The target is the very short patch repair endonuclease of Acidovorax carolinensis.

Target sequence: MADVVSVAVRSAMMAGIKGKNTKLEMLVRKALFAEGYRFRLHRKDLPGSPDIVLPRRKVAIFVHGCFWHAHQGCRLAKLPATRPDFWREKLGRNAARDEAAVSALSLQGWRVLVIWECYLRQQRGLPEIAAAVSNWIAQGMNVGQLVAASAAHPA

Starting binder sequence: MKTFDELLVEFARAVGRSPRAAARAYRRLARAARTDEELDDVVEALHTAYGQLDGEDPDELMELLA

Here is the predicted structure of the unmutated complex.
């Protein structure tokens, strides 16, 4: 007797994923808005569909969940022990797509900043996030990342 | 013998109880998946659970799965 999971349960499961990514993205957007940055909704026209675009500065920003984007060496990106080959391949394809998007954006003259979930979890306020983005922009680098500070420990 | 859909429901309910219950239900669900569609459902279910949990519970769940 195989009962079907209700359509409502499946729909709620699917919808929740979009909502989570929206929260982290909104945190970054609020920080940038408070500092006077202007951003656009042209992300679908660009390689990788960047979450946030600063067109006057030619900057594309991705806000990545660490597990989903296979953040190397990150505590939040450990493979599940059950079906590890499936997860390795799935997350590997996500990482390959991410690399391809960064490369394509760079070839089009965009500067690319990746902001990781692990970084955002350590920030308790919008000013810290905004300062980190502004500092990266001022450095003039083409590709950069904001990652958790404790990834490298001297002691 | 439970079907994949029954295990999916069990996982959704377990998320509401605790990270430990969710982890046990996840392992049964992931082992049962046979098709690409069912594997996609496992991915979506875990994504939803991670987004629904508060505090330290998302981290505890992922540590239990590792």
């Amino acid at each position: 007797m195989a009962d079907v999971v209700s359509v409502a349960v499946r729909s709620a499961m699917m919808a929740g994923i979009k909502g989570k990514n929206t929260k982290l993205e909104m945190l970054v957007r609020k920080a940038l808005f408070a500092e006077g940055y202007r951003f656009r909704l042209h992300r679908k026209d660009l390689p990788g569909s960047p979450d946030i675009v600063l067109p006057r500065r030619k900057v594309a920003i991705f806000v990545h969940g660490c597990f989903w984007h296979a953040h190397q060496g990150c505590r939040l990106a450990k493979l599940p022990a059950t079906r590890p080959d499936f997860w390795r391949e799935k997350l590997g394809r996500n990482a390959a797509r991410d690399e391809a998007a960064v490369s394509a954006l760079s070839l089009q003259g965009w500067r690319v900043l990746v902001i990781w979930e692990c970084y955002l979890r350590q920030q308790r306020g919008l000013p810290e996030i905004a300062a980190a983005v502004s500092n990266w922009i001022a450095q003039g680098m083409n590709v950069g990342q904001l990652v958790a500070a404790s990834a490298a420990h001297p002691a | 013998m439970k079907t994949f859909d029954e295990l999916l429901v069990e996982f959704a309910r377990a998320v509401g109880r605790s990270p430990r219950a969710a982890a046990r239900a996840y392992r049964r669900l992931a082992r049962a998946a046979r098709t690409d569609e069912e594997l996609d459902d496992v991915v979506e279910a875990l994504h939803t659970a991670y987004g629904q949990l508060d505090g330290e519970d998302p981290d505890e769940l992922m540590e239990l799965l590792a």

All structures here are computed rather than measured, so every effect on binding is a prediction.

## Mutant 1: L65W

Binder L65, in helix 4, rests against target P80 and forms a backbone-to-backbone hydrogen bond with target A81. The way I see it, L65W is a large predicted loss for binding relative to the starting design, which remains the reference, the best design so far.

W65 only grazes those residues, and binder Y50 and D59 lose their bonds to target R121. The indole is probably too bulky to let helix 4 sit properly.

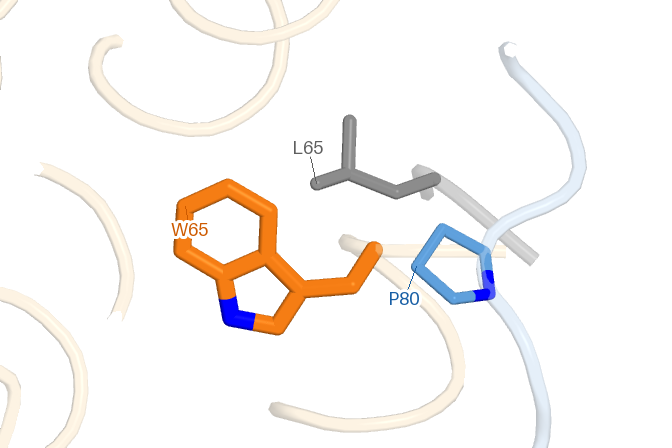
L65W beside target P80, with the old side chain in gray, the new one in orange and the target in blue. Throughout, dashed lines are the polar contacts of just the one model drawn; the discussion ignores those that don't recur across predictions.

## Mutant 2: Y50V and A66D

Binder Y50, in helix 3, hydrogen-bonds to target E117 and R121, while the binder's terminal A66 touches target K78. The complex with Y50V and A66D is predicted to be far looser than with the reference.

No reliable binding arrangement emerges. Valine lacks tyrosine's reach and hydroxyl, a plausible cause, though A66D may contribute.

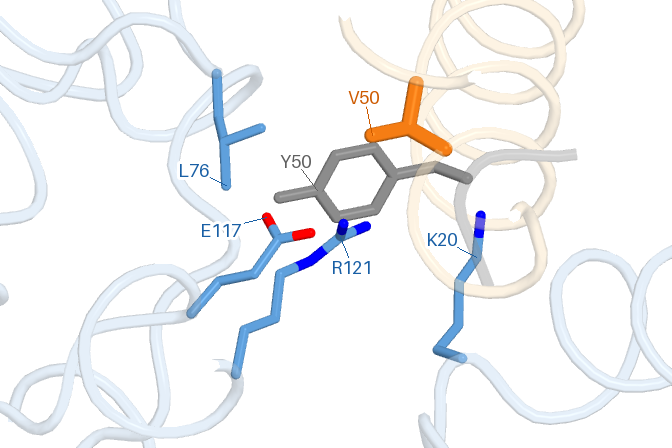
Y50V with target K20, L76, E117 and R121.

## Mutant 3: L8E and A66Y

Binder L8, in helix 1, lies against target R10 and M13, and binder A66 against target K78. The binder bearing L8E and A66Y is predicted to underperform the reference by a wide margin.

Its placement on the target is uncertain. Glutamate may spoil a nonpolar contact despite the nearby arginine, or tyrosine may crowd the chain end.

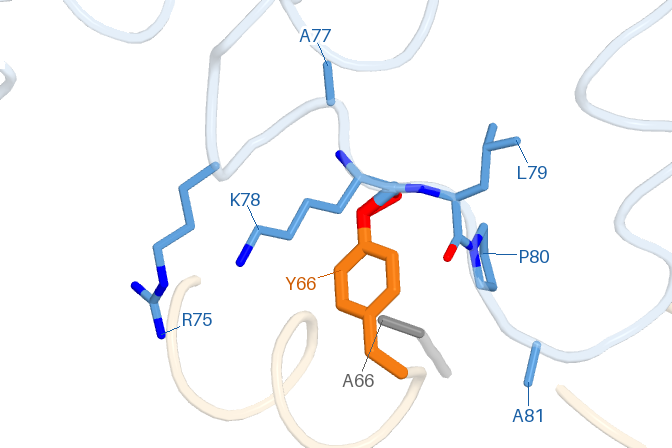
A66Y with target R75 and the stretch from A77 to A81.

## Mutant 4: Y26F and L39K

Binder Y26, in helix 2, hydrogen-bonds to target W87, and binder L39, in helix 3, leans on target F86. I read Y26F with L39K as a large loss for predicted binding.

The modelled complex is too uncertain to show contacts. Removing a hydroxyl and putting a charge on an aromatic patch could each be costly.

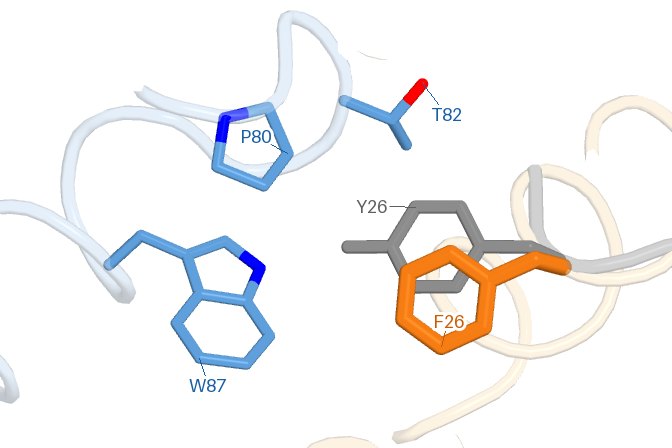
Y26F, laid onto the reference pose, with target P80, T82 and W87.

## Mutant 5: T48M and A66W

Binder T48, in helix 3, only brushes target M13, M14 and I17, while binder A66 touches target K78. With T48M and A66W, the complex is expected to be looser than with the reference.

M48 reaches target I17, and W66 covers target L76 and K78, hydrogen-bonding to the latter's backbone. However, binder E63 loses its salt bridge to target K78, and binder L65 comes off target P80. The added bulk seems to displace more valuable contacts than it creates.

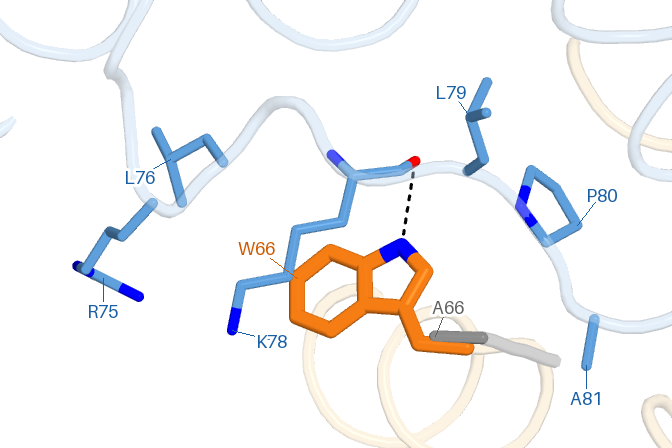
A66W with target R75, L76 and K78 through A81.

## Mutant 6: V43K

Binder V43, in helix 3, nestles against target F86, W87 and K90. The binder bearing V43K falls far short of the reference in predicted binding.

It finds no dependable position on the target. A long, positive side chain probably fits poorly against the two rings and is repelled by target K90.

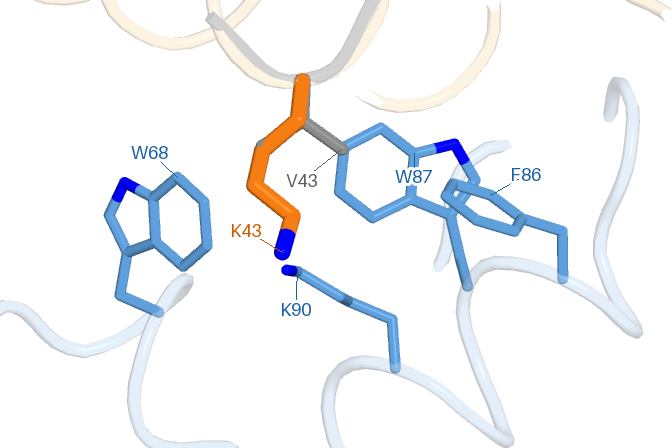
V43K, laid onto the reference pose, with target W68, F86, W87 and K90.

## Mutant 7: E6D and V43L

Binder E6, in helix 1, has no consistent target partner, whereas binder V43 meets target F86, W87 and K90. To my eye, E6D with V43L is a non-event for predicted binding, and neither is kept.

D6 stays free and L43 retains the same partners. Binder D40 gains a salt bridge to target K90 while binder E63 loses one to target K78, so gains and losses may cancel.

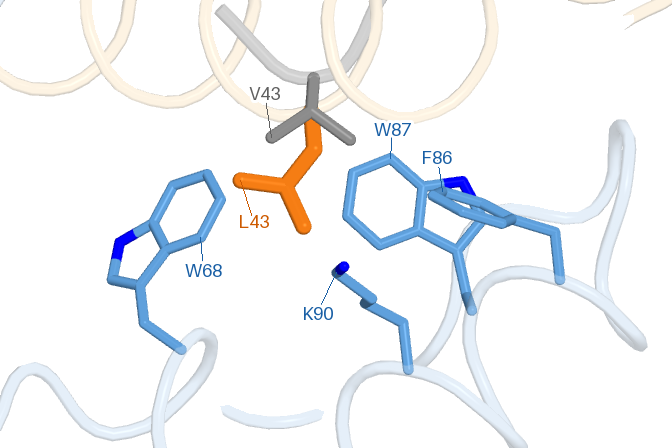
V43L with target W68, F86, W87 and K90.

## Mutant 8: A30R

Binder A30, in helix 2, hydrogen-bonds through its backbone to target R83. The complex bearing A30R is computed to be much looser than the reference complex.

No trustworthy geometry results. I suspect that the backbone bond needs a close approach, which a large side chain with the same charge as target R83 prevents.

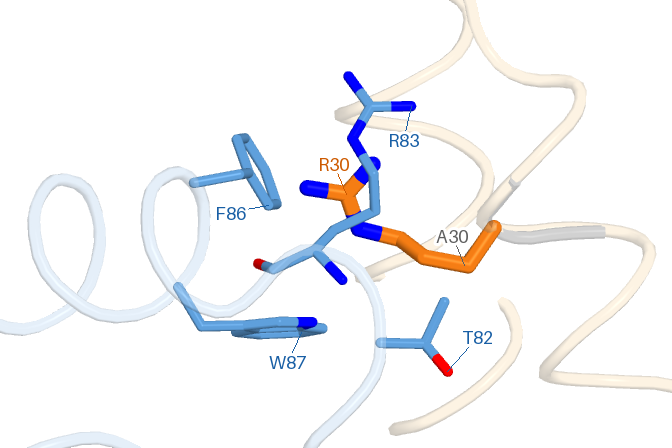
A30R, laid onto the reference pose, with target T82, R83, F86 and W87.

## Mutant 9: Y26F and A45L

Binder Y26 hydrogen-bonds to target W87, and binder A45, in helix 3, makes no lasting target contact. The binder bearing Y26F and A45L is predicted to underperform the reference.

F26 still touches target W87, but without the hydrogen bond. L45 picks up target M13 as binder L8 lets go of it. The missing hydroxyl is a likely cost, although the two replacements cannot be separated.

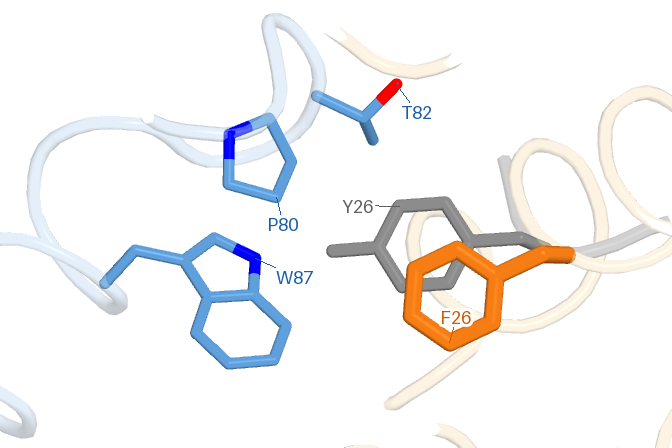
Y26F with target P80, T82 and W87.

## Mutant 10: L65P

Binder L65 holds target P80 with its side chain and target A81 with its backbone. As I see it, L65P is a large predicted loss for binding.

The binder no longer docks convincingly. Proline has no amide hydrogen and may distort the end of helix 4, where the two backbones meet.

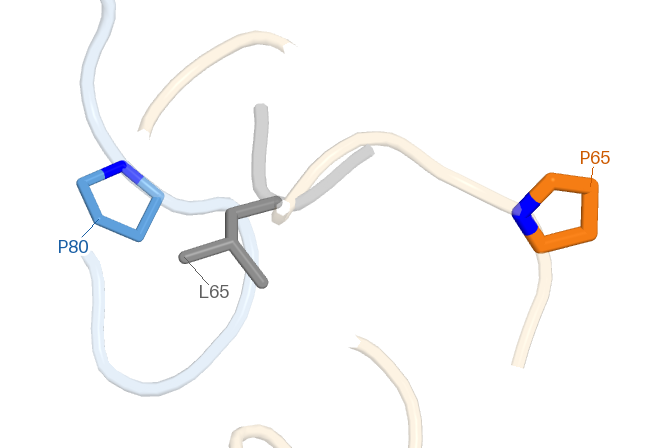
L65P, laid onto the reference pose, with target P80.

## Mutant 11: L65E

L65E puts a carboxylate where the binder's leucine meets target P80 and A81. The resulting complex is predicted to be far looser than with the reference.

Its contacts cannot be read with confidence. The nonpolar ring of target P80 presumably offers a charged group little in return for the water it must shed.

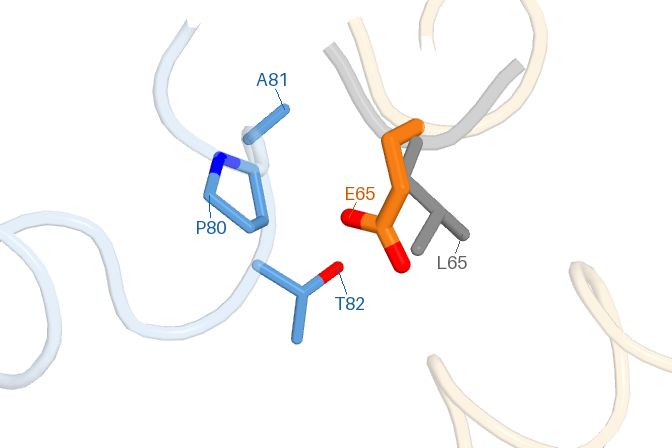
L65E, laid onto the reference pose, with target P80, A81 and T82.

## Mutant 12: D59F and L65N

Binder D59, in helix 4, forms salt bridges with target R75 and R121, and binder L65 sits on target P80. With D59F and L65N, the binder is expected to perform far below the reference.

No clear binding mode appears. Phenylalanine cannot form salt bridges and asparagine offers little nonpolar surface, so either could be responsible.

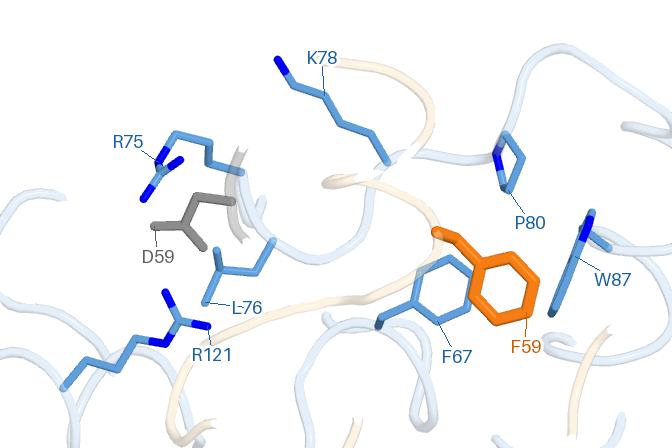
D59F, laid onto the reference pose, with target residues including F67, R75, L76 and R121.

## Mutant 13: V9S and L65I

Binder V9, in helix 1, touches target V5, while binder L65 engages target P80 and A81. I take V9S with L65I to be a predicted gain for binding, and this mutant becomes the reference.

S9 only skims target V9. I65 preserves both the packing and the backbone bond, and binder H47 gains a hydrogen bond to the backbone of target I17. Isoleucine probably fits because it matches leucine in size and hydrophobicity, but neither replacement can be credited alone.

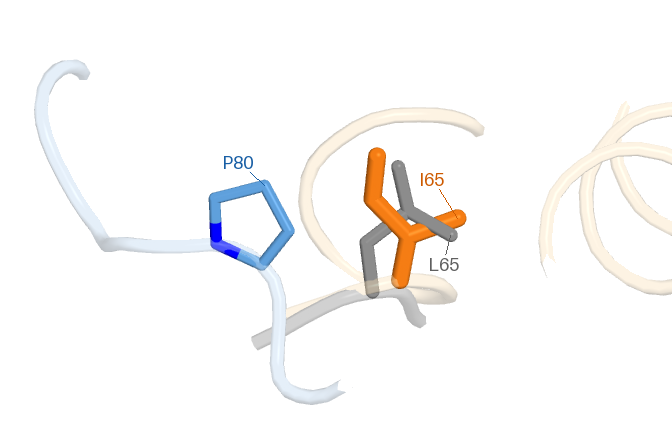
L65I with target P80.

## Mutant 14: V43A

V43A trims the binder side chain facing target F86, W87 and K90. The complex is predicted to be tighter than with the reference, so V43A joins V9S and L65I in the new reference.

A43 keeps the same partners. Farther along, binder T48 settles against target I17 and the backbone of binder L53 bonds to target K23, although binder H47 releases target I17. The smaller side chain may let helix 3 seat more favorably.

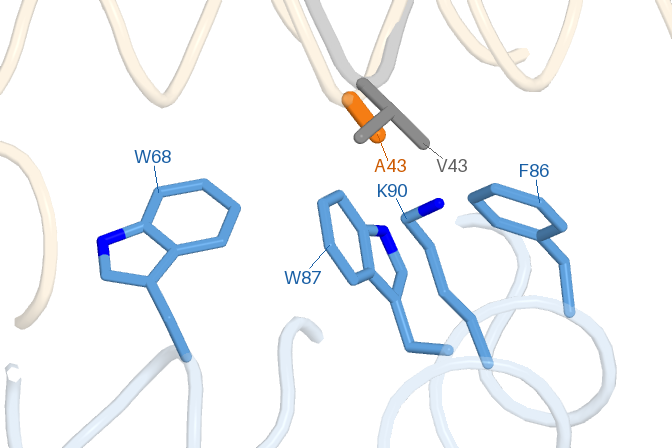
V43A with target W68, F86, W87 and K90.

## Mutant 15: Y50P and A66K

Binder Y50 bonds to target E117 and R121, and binder A66 rests on target K78. The binder bearing Y50P and A66K is predicted to underperform the reference severely.

P50 has no stable target contact, and binder L53 and D54 lose their bonds to target K23. K66 still touches target K78 and bonds to the backbone of target R75, but lies near that arginine's charge. Lost hydrogen bonds, a proline within helix 3 and repulsion could all contribute.

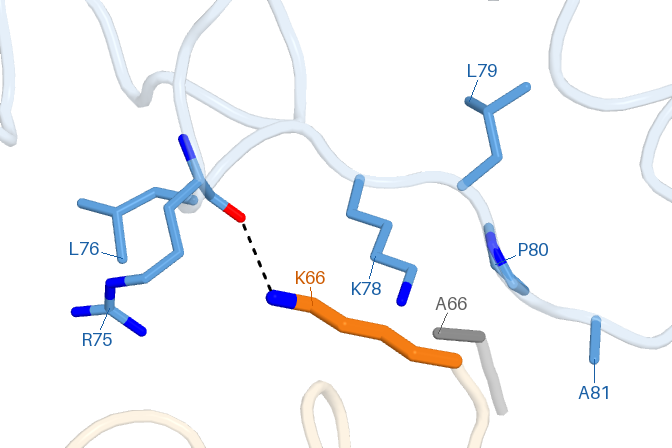
A66K with target R75, L76 and K78 through A81.

## Mutant 16: D5E and A43L

In the reference, binder D5 in helix 1 scarcely reaches target S6, and binder A43 faces target F86, W87 and K90. In my reading, D5E with A43L is a loss for predicted binding.

E5 forms a salt bridge with target R10, and L43 keeps alanine's partners, so the contacts do not explain the loss. A preference for a small residue at binder position 43 would fit the earlier mutants, though D5E may share the blame.

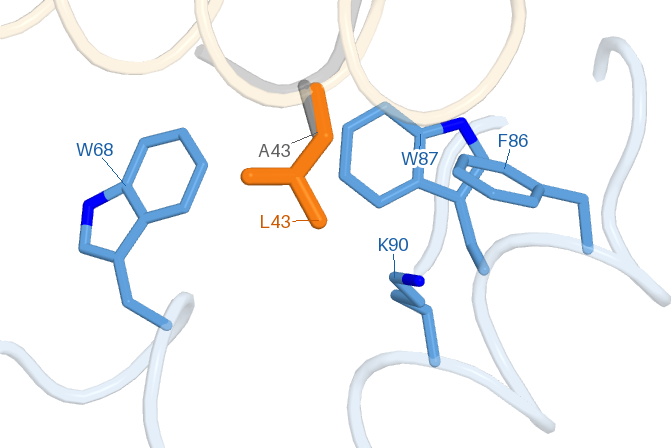
A43L with target W68, F86, W87 and K90.

## Mutant 17: Y26R

Binder Y26 hydrogen-bonds to target W87 and to the backbone of target T82. With Y26R, the modelled complex is much looser than the reference complex.

R26 finds no steady partner and the binder shifts. Helix 1 gains contacts with target M14 and I17, while binder A30 and A33 lose their backbone bonds to target R83. Tyrosine's rigid ring and hydroxyl probably help position helix 2 in a way that flexible, charged arginine cannot.

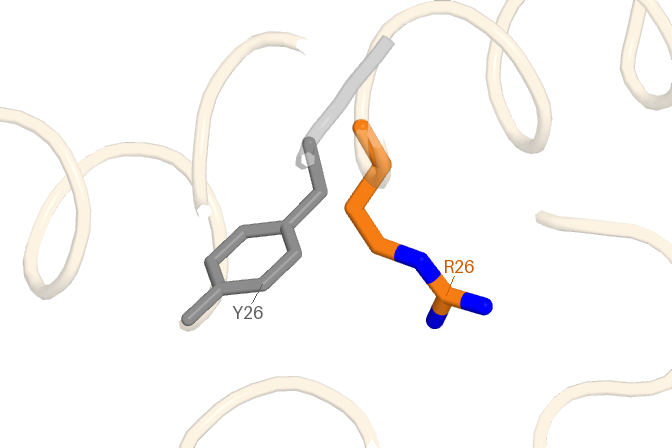
Y26R, with the old binder laid onto the new pose and no target residue close enough to draw.

## Mutant 18: G51H and P58A

Binder G51, in helix 3, bonds through its backbone to target K23, and binder P58, in helix 4, has no regular target contact. The binder bearing G51H and P58A is predicted to perform like the reference, which stays unchanged.

H51 keeps the backbone bond and touches target T22, while A58 remains free. Binder D54 loses its salt bridge to target K23, perhaps offsetting the new packing.

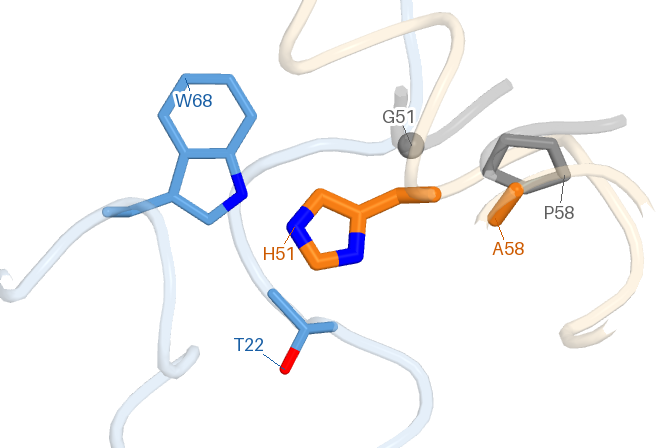
G51H and P58A with target T22 and W68.

## Mutant 19: S9E and D59N

Binder S9 lightly touches target V9, and binder D59 forms a salt bridge with target R121. The way I see it, S9E with D59N makes little difference to predicted binding, and neither is carried forward.

E9 has no persistent partner, and N59 trades the salt bridge for contact with target L76. The charge at binder position 59 therefore seems dispensable, at least in this pairing.

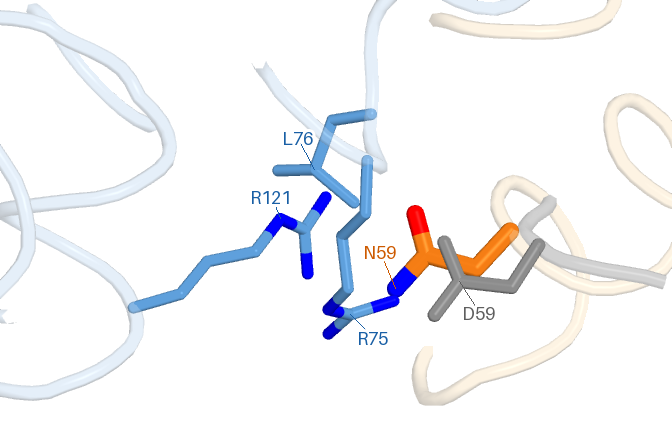
D59N with target R75, L76 and R121.

## The resulting design

The best design overall is mutant 14, which carries V9S, V43A and L65I. It is predicted to bind better than the starting design, and its interface is modelled with confidence.

Final binder sequence: MKTFDELLSEFARAVGRSPRAAARAYRRLARAARTDEELDDVAEALHTAYGQLDGEDPDELMELIA

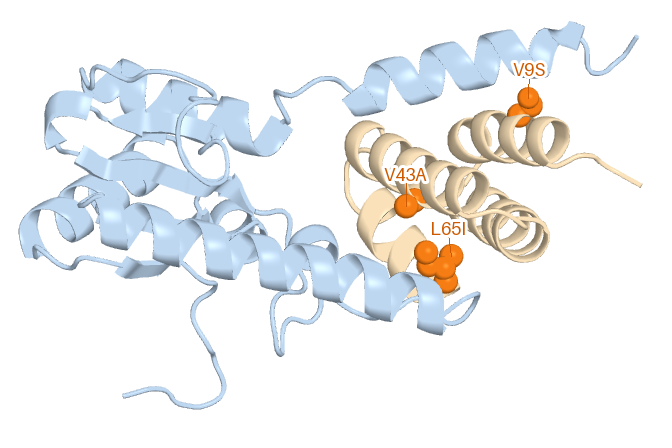
The whole final complex, with the target in pale blue, the binder in pale orange and the side chains that differ from the start as orange spheres.

## What this target wants

The predictions favor a close fit over added bulk. At binder position 43, facing target F86, W87 and K90, alanine does best, valine and leucine appear tolerable, and lysine is strongly disfavored. Binder position 65 suits a medium aliphatic side chain, isoleucine or leucine, that covers target P80 and preserves the backbone bond to target A81. At binder position 30, whose backbone meets target R83, small alanine fares far better than arginine.

They also favor keeping two binder tyrosines, Y26 for its hydrogen bonds to target T82 and W87, and Y50 for those to target E117 and R121, although Y50 is never replaced alone. Binder L8, L39, L46 and M62 supply nonpolar packing, and binder D40, D41, D54 and E63 pair with target K90, R10, K23 and K78, respectively. Their individual worth is untested, and the tolerated loss of binder D59's charge suggests that not every salt bridge matters.

The changes to avoid in the binder, on these predictions, are long positive side chains at positions 26, 30 and 43, and bulky, charged or proline residues at position 65. Extra contacts from larger residues at positions 45, 48, 51 and 66 bring no predicted gain in the pairs tried.